# A Minibinder Against a NifU Family Iron-Sulfur Cluster Assembly Protein

The target is a bacterial NifU family protein from the SUF system, or possibly one domain of it. Proteins of this family act as scaffolds on which iron-sulfur clusters are assembled. The binder is a minibinder of 63 residues. Every structure here, and every gain, loss or tie, is a computational estimate and not a measurement.

Target sequence: MMDIYREELMDHFKNPRNYKKLPTPTKSVHESNPLCGDMIDLEVLVENGVIKDIGFSGAGCAISIASASILTEKVKGMRVKDAKKITKMEVAQSVNPDLTISRVKCATLSLSALHKALV

Starting binder sequence: DDDLDAFLSRRELRILRRAIADFYLFIREFGGDADDDERRDILRSYIRRFIRFFRRRRREEDQ

The predicted pose of the binder on its target:
Amino acid sequence: MMDIYREELMDHFKNPRNYKKLPTPTKSVHESNPLCGDMIDLEVLVENGVIKDIGFSGAGCAISIASASILTEKVKGMRVKDAKKITKMEVAQSVNPDLTISRVKCATLSLSALHKALV
Amino acid sequence: DDDLDAFLSRRELRILRRAIADFYLFIREFGGDADDDERRDILRSYIRRFIRFFRRRRREEDQ
């Protein structure tokens, strides 16, 4: 069975987009999941209310890495006010519509980091 | 400097062990028809990235 979410998810894990440090970030944040210890570092470059560039790195489960790849690709170029409206459930569903609750927490670590960086 | 500190902290090792266990569940569910050699290569790359993340964090704290 060919599941487009599975193929894209695997690719985002193997080849995470925006897995980098920014040279001149507007904000750099660290976030972690205290339950499992997953960690992400995330940086944004914001100009004129727009996310001009974004980068992350992390030490976490495969879902958290793949989710950060998907999220950072989605929000690059987005207005800050629109990025602030992204919900945890939207992020979890972009990874896979059938995630367990524990995997939802892994999948949403990147969003927690993003919202912290946009404050 | 060659930062071949082979010893991760107890906390870092716990996180890595959990990440490896989660990797096997992830590849079973999402890895498609990848053979054992491909799965090993993916895992090796993942572990290398994981270790490099902790080493960079350590350097940044020391500065």

## The Site and the Starting Interface

The site combines a greasy helical patch (the target's Leu9, Met10, Phe13, Ala62 and Ile63), a strand region (Met39, Asp41, Ser57, Gly58 and Ala59) and scattered charges (Lys14, Lys21, Asp41 and Arg103). The binder meets it with two helices: its residues 11 to 30 lie in helix 2, its residues 38 to 60 in helix 3, and a loop joins them. Binder Phe26 fills the greasy patch, binder Phe53 covers the strands, and binder Glu29, Arg56 and Arg57 form salt bridges.

Each mutant is built on the working design and compared with it. Its mutations are carried forward only if it is predicted to bind better.

## The Aromatic Core and the Arginine Edge

Bottom line on R18K + F26V + R56D: poorer binding is predicted, and the working design stays as it was. Val26 keeps the target's Phe13, Ala62 and Ile63 but loses Leu9 and Met10. Lys18 loses Cys36, and Asp56 loses both its salt bridge with the target's Asp41 and its hydrogen bond to Ser57. A likely factor is charge, since an acid at 56 cannot pair with an acidic target residue.

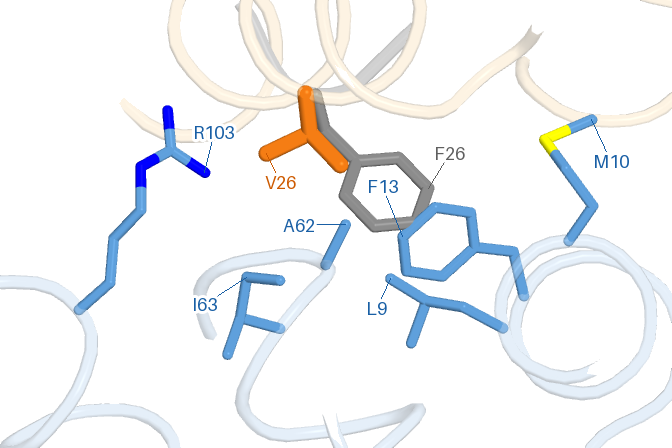
Close-up of F26V with the target's Leu9, Met10, Phe13, Ala62, Ile63 and Arg103; the old side chain is gray, the new one orange and the target blue. These views use one predicted model apiece and draw its polar contacts as dashes; a bond that most other predictions lack is treated as absent in the text.

Predicted binding verdict, F23M + F26I + R49D in the binder: far worse, so none is kept. In the working design, Phe23 packs against the target's Phe13, Phe26 fills the greasy patch, and Arg49 lies along Pro16 and Tyr19. The mutant has no reliable modelled placement, so its contacts cannot explain the result.

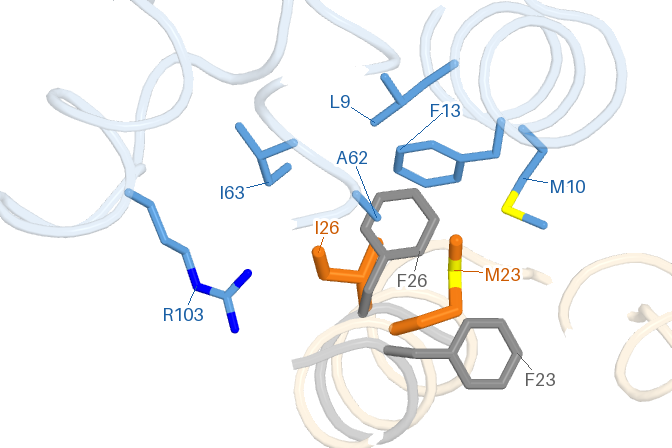
Close-up of F26I and F23M with the target's Leu9, Met10, Phe13, Ala62, Ile63 and Arg103.

Carrying R49M + F53L + R56Q, the binder is expected to attach to the target far less firmly, and the working design stands. Met49 keeps the target's Tyr19, drops Pro16 and reaches Ala59 and Ile65. Leu53 holds Met39 and Ala59 but loses Asp41, Ser57 and Gly58. Gln56 makes no steady contact, and neighboring Phe54 loses its own. Part of the cost may be that neutral Gln56 cannot form a salt bridge with the target's Asp41.

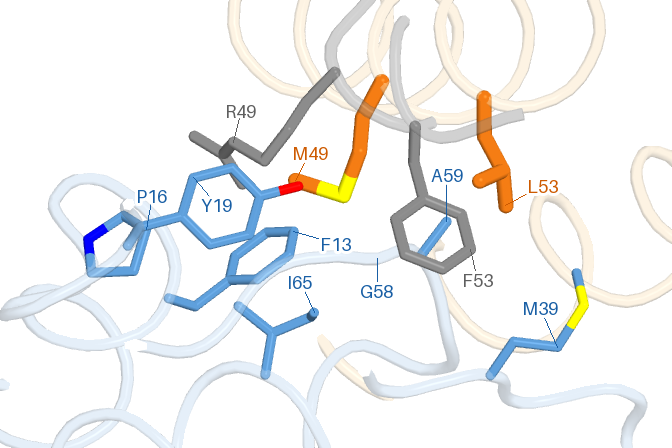
Close-up of F53L and R49M with the target's Phe13, Pro16, Tyr19, Met39, Gly58, Ala59 and Ile65.

## Helix 2 Toward the Target's Arg103

Change: F26Y + E29D + F30Y. Predicted effect on the binder's hold on the target: looser, with nothing carried forward. Tyr26 keeps all of Phe26's packing and adds a hydrogen bond to the backbone of the target's Leu9. Tyr30 keeps Arg6 and Leu9 and adds a hydrogen bond to Asn96. Asp29, however, gives up the salt bridge with Arg103, its backbone instead bonding to Arg6. That lost charge pair is the one visible deficit, and perhaps the shorter acid cannot reach.

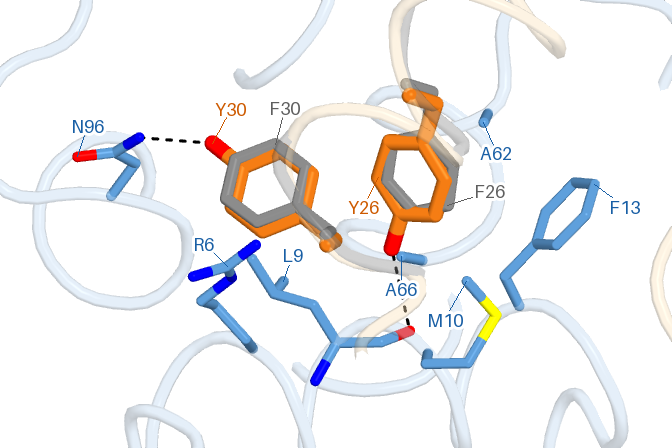
Close-up of F26Y and F30Y with the target's Arg6, Leu9, Met10, Phe13, Ala62, Ala66 and Asn96.

Bottom line on F23M + I42S + R49V: far poorer binding is predicted, and the working design is retained. Ile42 had packed on the target's Met10, Phe13 and Lys14, beside Phe23 on Phe13 and Arg49 on Pro16 and Tyr19. The model cannot place this mutant dependably. Small, polar Ser42 seems a poor match for greasy surroundings, but that is only an inference.

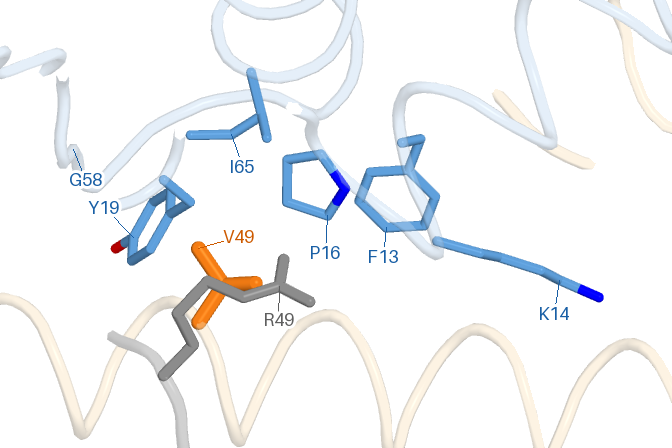
Close-up of R49V with the target's Phe13, Lys14, Pro16, Tyr19, Gly58 and Ile65.

Predicted binding verdict, L25Y + R49W + R57T in the binder: much worse, and the working design is unchanged. Leu25 only grazes the target's Arg103, whereas Arg57 packs on His30 and forms a salt bridge with Asp41. No trustworthy pose emerges for the mutant. Uncharged Thr57 could not replace that salt bridge, which may contribute.

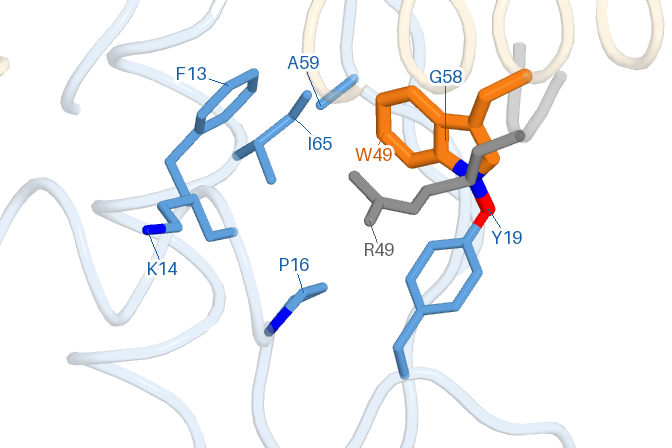
Close-up of R49W with the target's Phe13, Lys14, Pro16, Tyr19, Gly58, Ala59 and Ile65.

Carrying L25F + F30W + R49K, the binder is expected to attach to the target less firmly, so the set is dropped. Phe25 still only skims the target's Arg103. Trp30 keeps Arg6 and Leu9 and adds Asn96, and Lys49 retains Pro16 and Tyr19. The only contact lost is between binder Ile42 and the target's Met10, which hardly accounts for the result.

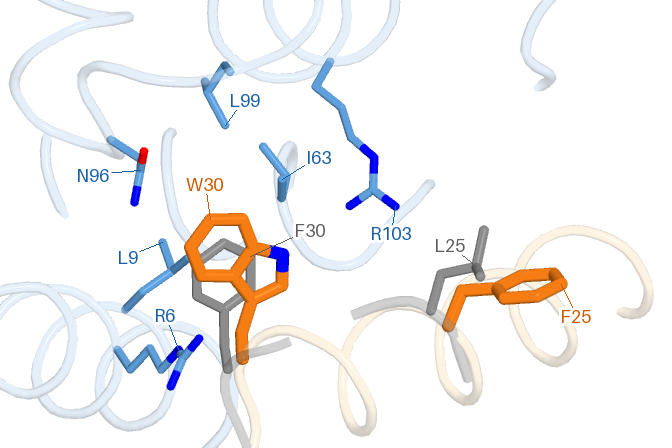
Close-up of F30W and L25F with the target's Arg6, Leu9, Ile63, Asn96, Leu99 and Arg103.

Change: I15Q + D22W + F30W. Predicted effect on the binder's hold on the target: far looser, and the working design remains in place. Gln15 exchanges packing on the target's Gly37 for a hydrogen bond to its backbone. Trp22 keeps Cys61 and adds Arg103, while Trp30 spreads over Arg6, Leu9, Ile63, Asn96 and Arg103. Contacts rise overall, so they do not explain the loss. One possibility is that replacing Asp22 removes a negative charge near the target's basic Arg103.

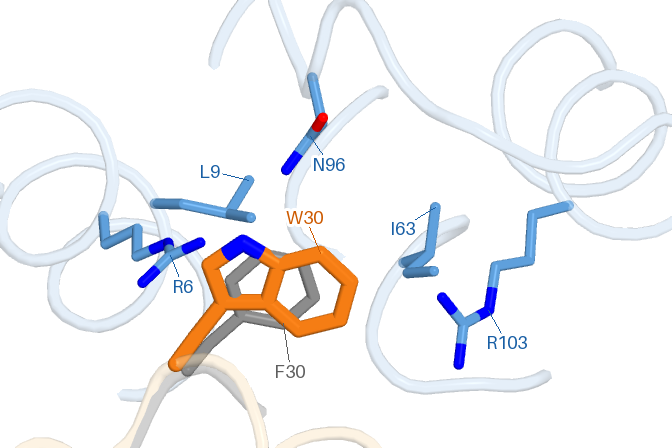
Close-up of F30W with the target's Arg6, Leu9, Ile63, Asn96 and Arg103.

## The Strand Patch and the Connecting Loop

Bottom line on D5I + L25E + F53Y: binding is predicted to be essentially unaffected, and the working design is not replaced. Residue 5, in helix 1, has no steady contact before or after, and Glu25 touches the target's Arg103 as lightly as Leu25 did. Tyr53 preserves all of Phe53's packing and adds a hydrogen bond to Asp41. The ring is kept and the added hydroxyl finds a polar partner, which may be why the swap is tolerated.

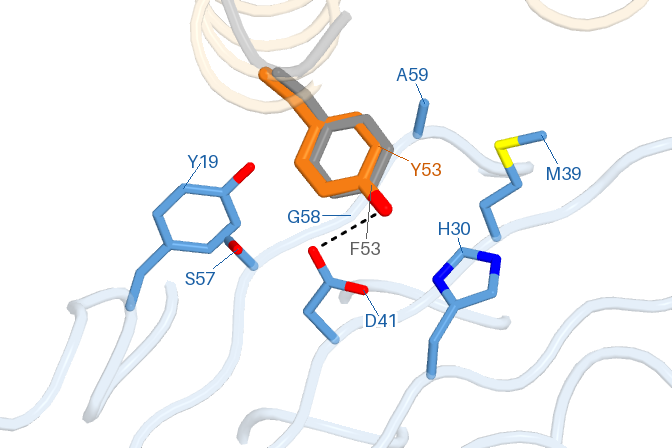
Close-up of F53Y with the target's Tyr19, His30, Met39, Asp41, Ser57, Gly58 and Ala59.

Predicted binding verdict, A19L + A34Y + F53Y in the binder: improved, and all three mutations enter the working design. Leu19 now packs on the target's Ala59, Gly60 and Cys61, where Ala19 had barely met Gly60. In the loop, Tyr34 gains packing on Met10 and Lys14 and a hydrogen bond to Lys14. Tyr53 again adds its bond to Asp41. A salt bridge between binder Glu38 and Lys14 is lost. Larger side chains covering more of the target plausibly help, though the three cannot be ranked.

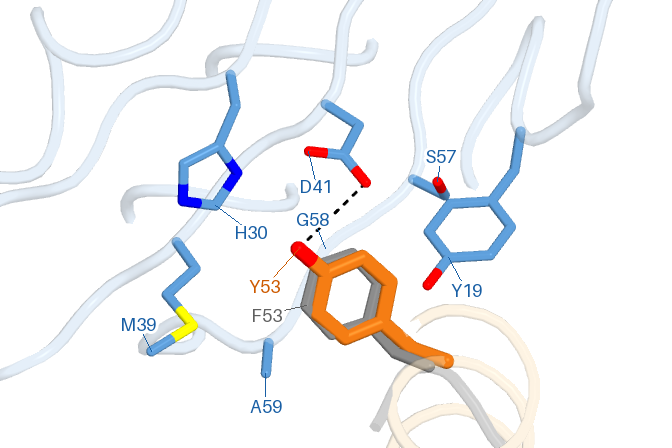
Close-up of F53Y, in the mutant with A19L and A34Y, with the target's Tyr19, His30, Met39, Asp41, Ser57, Gly58 and Ala59.

Carrying D33G + S45G + F50I, the binder is expected to attach to the target more firmly, and these mutations join the working design. Neither loop residue 33 nor helix 3 residue 45 has a steady target contact before or after. Ile50 packs on the target's Ala59, as Phe50 did. The contacts therefore do not show where the gain arises; at most, they suggest that a smaller nonpolar side chain suffices at 50.

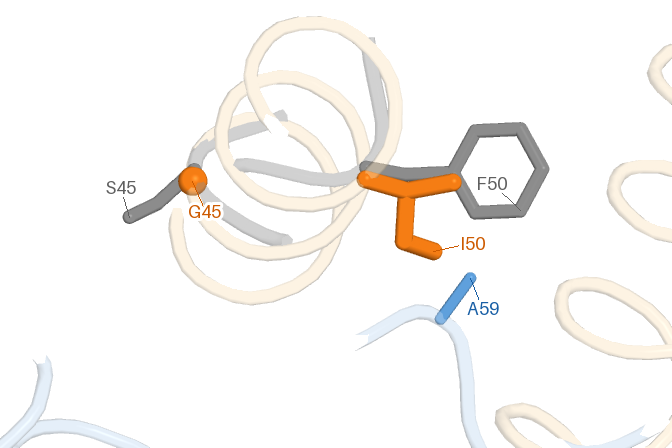
Close-up of F50I and S45G with the target's Ala59.

## The Middle of Both Helices

Change: I42Y + Y46E + R49E. Predicted effect on the binder's hold on the target: far looser, and the working design is kept. Tyr42 retains the target's Lys14 but loses Phe13. Glu46 still packs on Phe13 but loses the hydrogen bond to the backbone of Gly60. Glu49 loses everything Arg49 had: packing on Pro16 and Tyr19 and a hydrogen bond to the backbone of Phe13. Reversing the charge at 49 is one likely contributor.

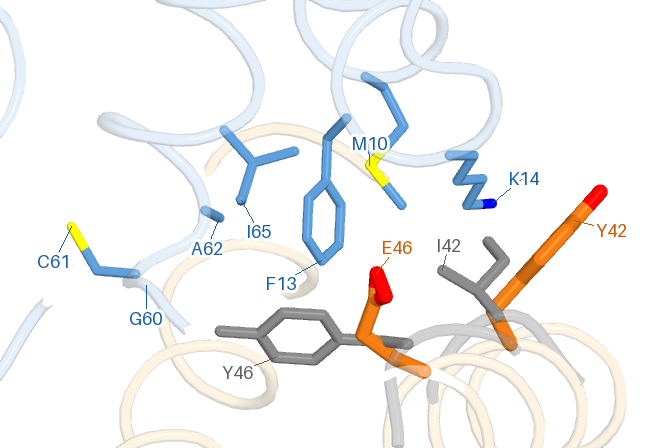
Close-up of Y46E and I42Y with the target's Met10, Phe13, Lys14, Gly60, Cys61, Ala62 and Ile65.

Bottom line on R11V + D22I + Y53W: far poorer binding is predicted, and no mutation is adopted. Arg11 had only brushed the target's Met39. Asp22 had packed on Cys61 and bonded to the backbone of Ala62, and Tyr53 had joined strand packing to its Asp41 bond. The mutant's pose is too uncertain to interpret. Still, nonpolar Ile22 cannot make Asp22's side-chain hydrogen bond, a plausible part of the cost.

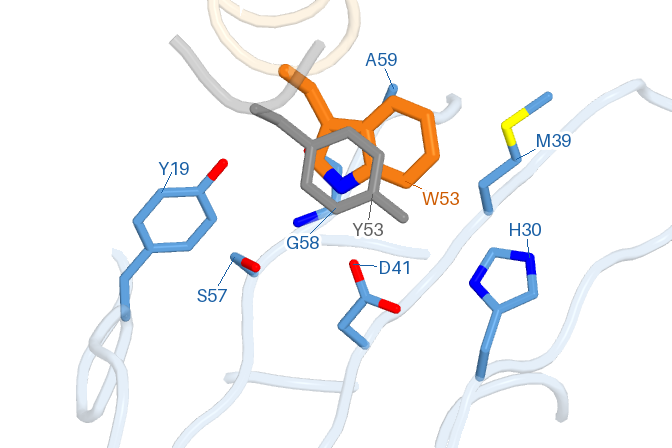
Close-up of Y53W with the target's Tyr19, His30, Met39, Asp41, Ser57, Gly58 and Ala59.

Predicted binding verdict, F23D + F26N + R56Q in the binder: far worse, leaving the working design intact. Asp23 leaves the target's Phe13 for Cys61 and Ala62. Asn26 exchanges all five greasy contacts for one hydrogen bond to Arg103, and Gln56 loses its contacts with Lys21, Asp41 and Ser57. Putting polar groups where aromatic rings met nonpolar residues probably hurts.

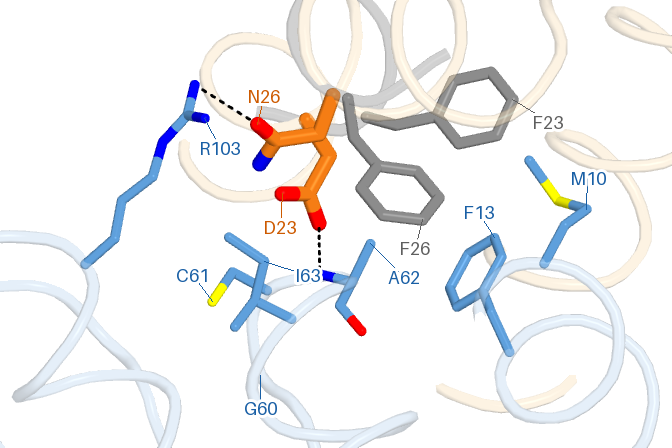
Close-up of F26N and F23D with the target's Met10, Phe13, Gly60, Cys61, Ala62, Ile63 and Arg103.

Carrying F23Y + L25R + I50M, the binder is expected to attach to the target with about equal firmness, so the working design is not replaced. Tyr23 still packs on the target's Phe13, and Met50 still packs on Ala59. Arg25 loses only Leu25's faint touch on Arg103. The main packing survives, which fits the unchanged prediction.

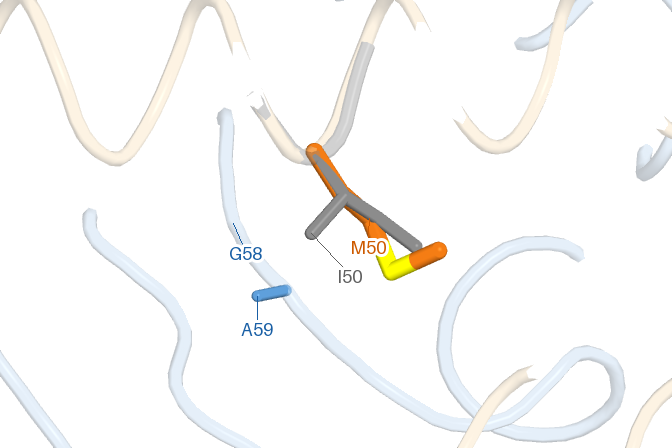
Close-up of I50M with the target's Gly58 and Ala59.

## The Strand Edge and the Outer Charges

Change: I15Q + F54V + R57H. Predicted effect on the binder's hold on the target: looser, with no mutation carried forward. Gln15 gains a hydrogen bond to the backbone of the target's Gly37. Val54 loses Met39 and only skims Ala59, while His57 loses the salt bridge with Asp41 and most of its contact with His30. Val is smaller than Phe, which may leave the strand patch less well covered.

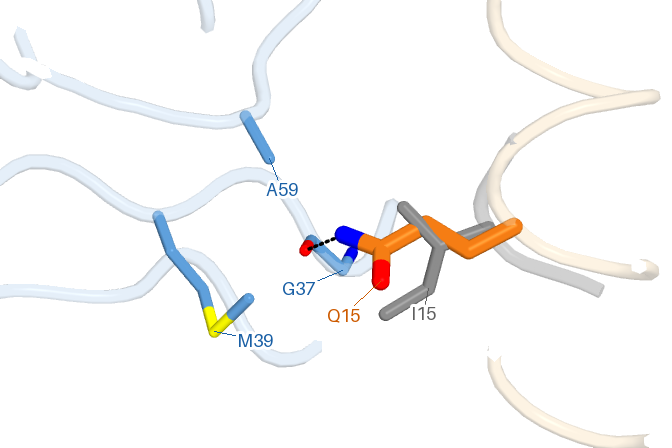
Close-up of I15Q with the target's Gly37, Met39 and Ala59.

Bottom line on E29Y + R49W + R57T: far poorer binding is predicted, and the working design persists. Tyr29 brushes the target's Arg6 and Asn96 but loses the salt bridge with Arg103, though binder Asp22 now pairs with that arginine. Trp49 packs on Lys14 and Pro16, losing Tyr19 and the bond to Phe13's backbone. Thr57 merely grazes Asp41. Neutral residues at 29 and 57 cannot form the original salt bridges, a probable part of the loss.

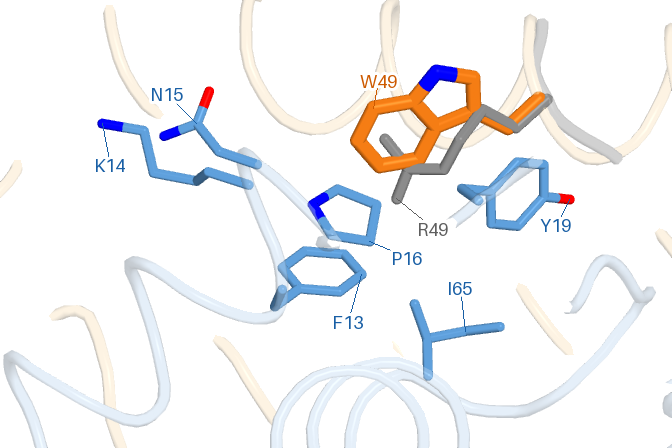
Close-up of R49W with the target's Phe13, Lys14, Asn15, Pro16, Tyr19 and Ile65.

Predicted binding verdict, E29L + R49Y + R57M in the binder: worse, and the working design is unchanged. Leu29 touches only the target's Arg6, and lightly. Tyr49 keeps Tyr19 but loses Pro16 and the bond to Phe13's backbone. Met57 grazes His30 and Asp41 without a salt bridge. Asp22 again pairs with Arg103, but the charges lost at 29 and 57 may outweigh that.

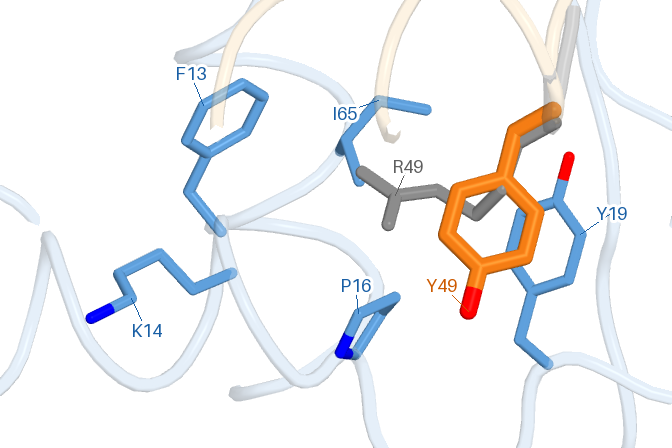
Close-up of R49Y with the target's Phe13, Lys14, Pro16, Tyr19 and Ile65.

## The Best Design

The best design carries A19L, D33G, A34Y, S45G, F50I and F53Y. It is predicted to bind far better than the start, with a confidently modelled interface.

Final binder sequence: DDDLDAFLSRRELRILRRLIADFYLFIREFGGGYDDDERRDILRGYIRRIIRYFRRRRREEDQ

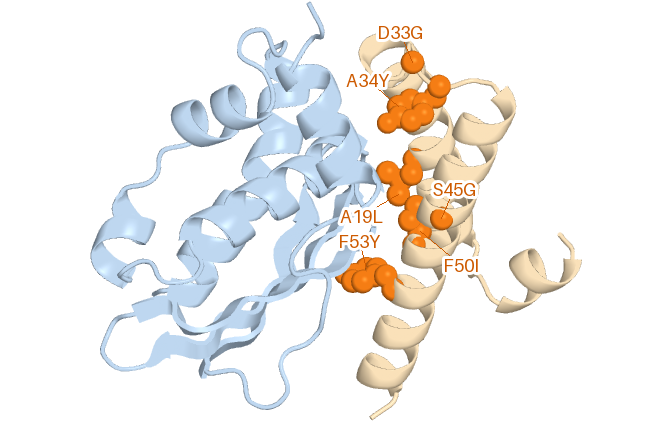
The whole final complex, with the target pale blue, the binder pale orange and the side chains that differ from the start shown as orange spheres.

## What This Target Wants from a Binder

The predictions favor an aromatic core. Phe26 suits the target's greasy patch: Val, Ile, Tyr and Asn there all belong to mutants predicted to be weaker, though always alongside other mutations. Position 23 appears to accept Phe or Tyr against the target's Phe13, while sets with Met or Asp are predicted to fare far worse. At 53, Tyr combines strand packing with a hydrogen bond to Asp41, and sets with Leu or Trp do badly in the predictions. Phe30 is best left alone, since extra contacts from Tyr or Trp bring no predicted gain.

Around this core, the predictions favor keeping Glu29 for the target's Arg103, and Arg56 and Arg57 for Asp41. Arg49 is also worth keeping: every replacement tried sits in a mutant predicted to be weaker, even Lys, which keeps its packing. Asp22, Ile42, Tyr46 and Phe54 likewise have no successful substitute, but none was tested alone.

There is more freedom at 50, where Ile and Met look equivalent over the target's Ala59, and at 25, where Glu and Arg appear in neutral sets. Leu19 and Tyr34 are promising ways to extend coverage, though their separate shares are unknown. Above all, the predictions favor avoiding polar residues in the greasy center and lost or reversed charges at the rim, and they give no reason to assume that a mutant with more contacts will have a better predicted hold on the target.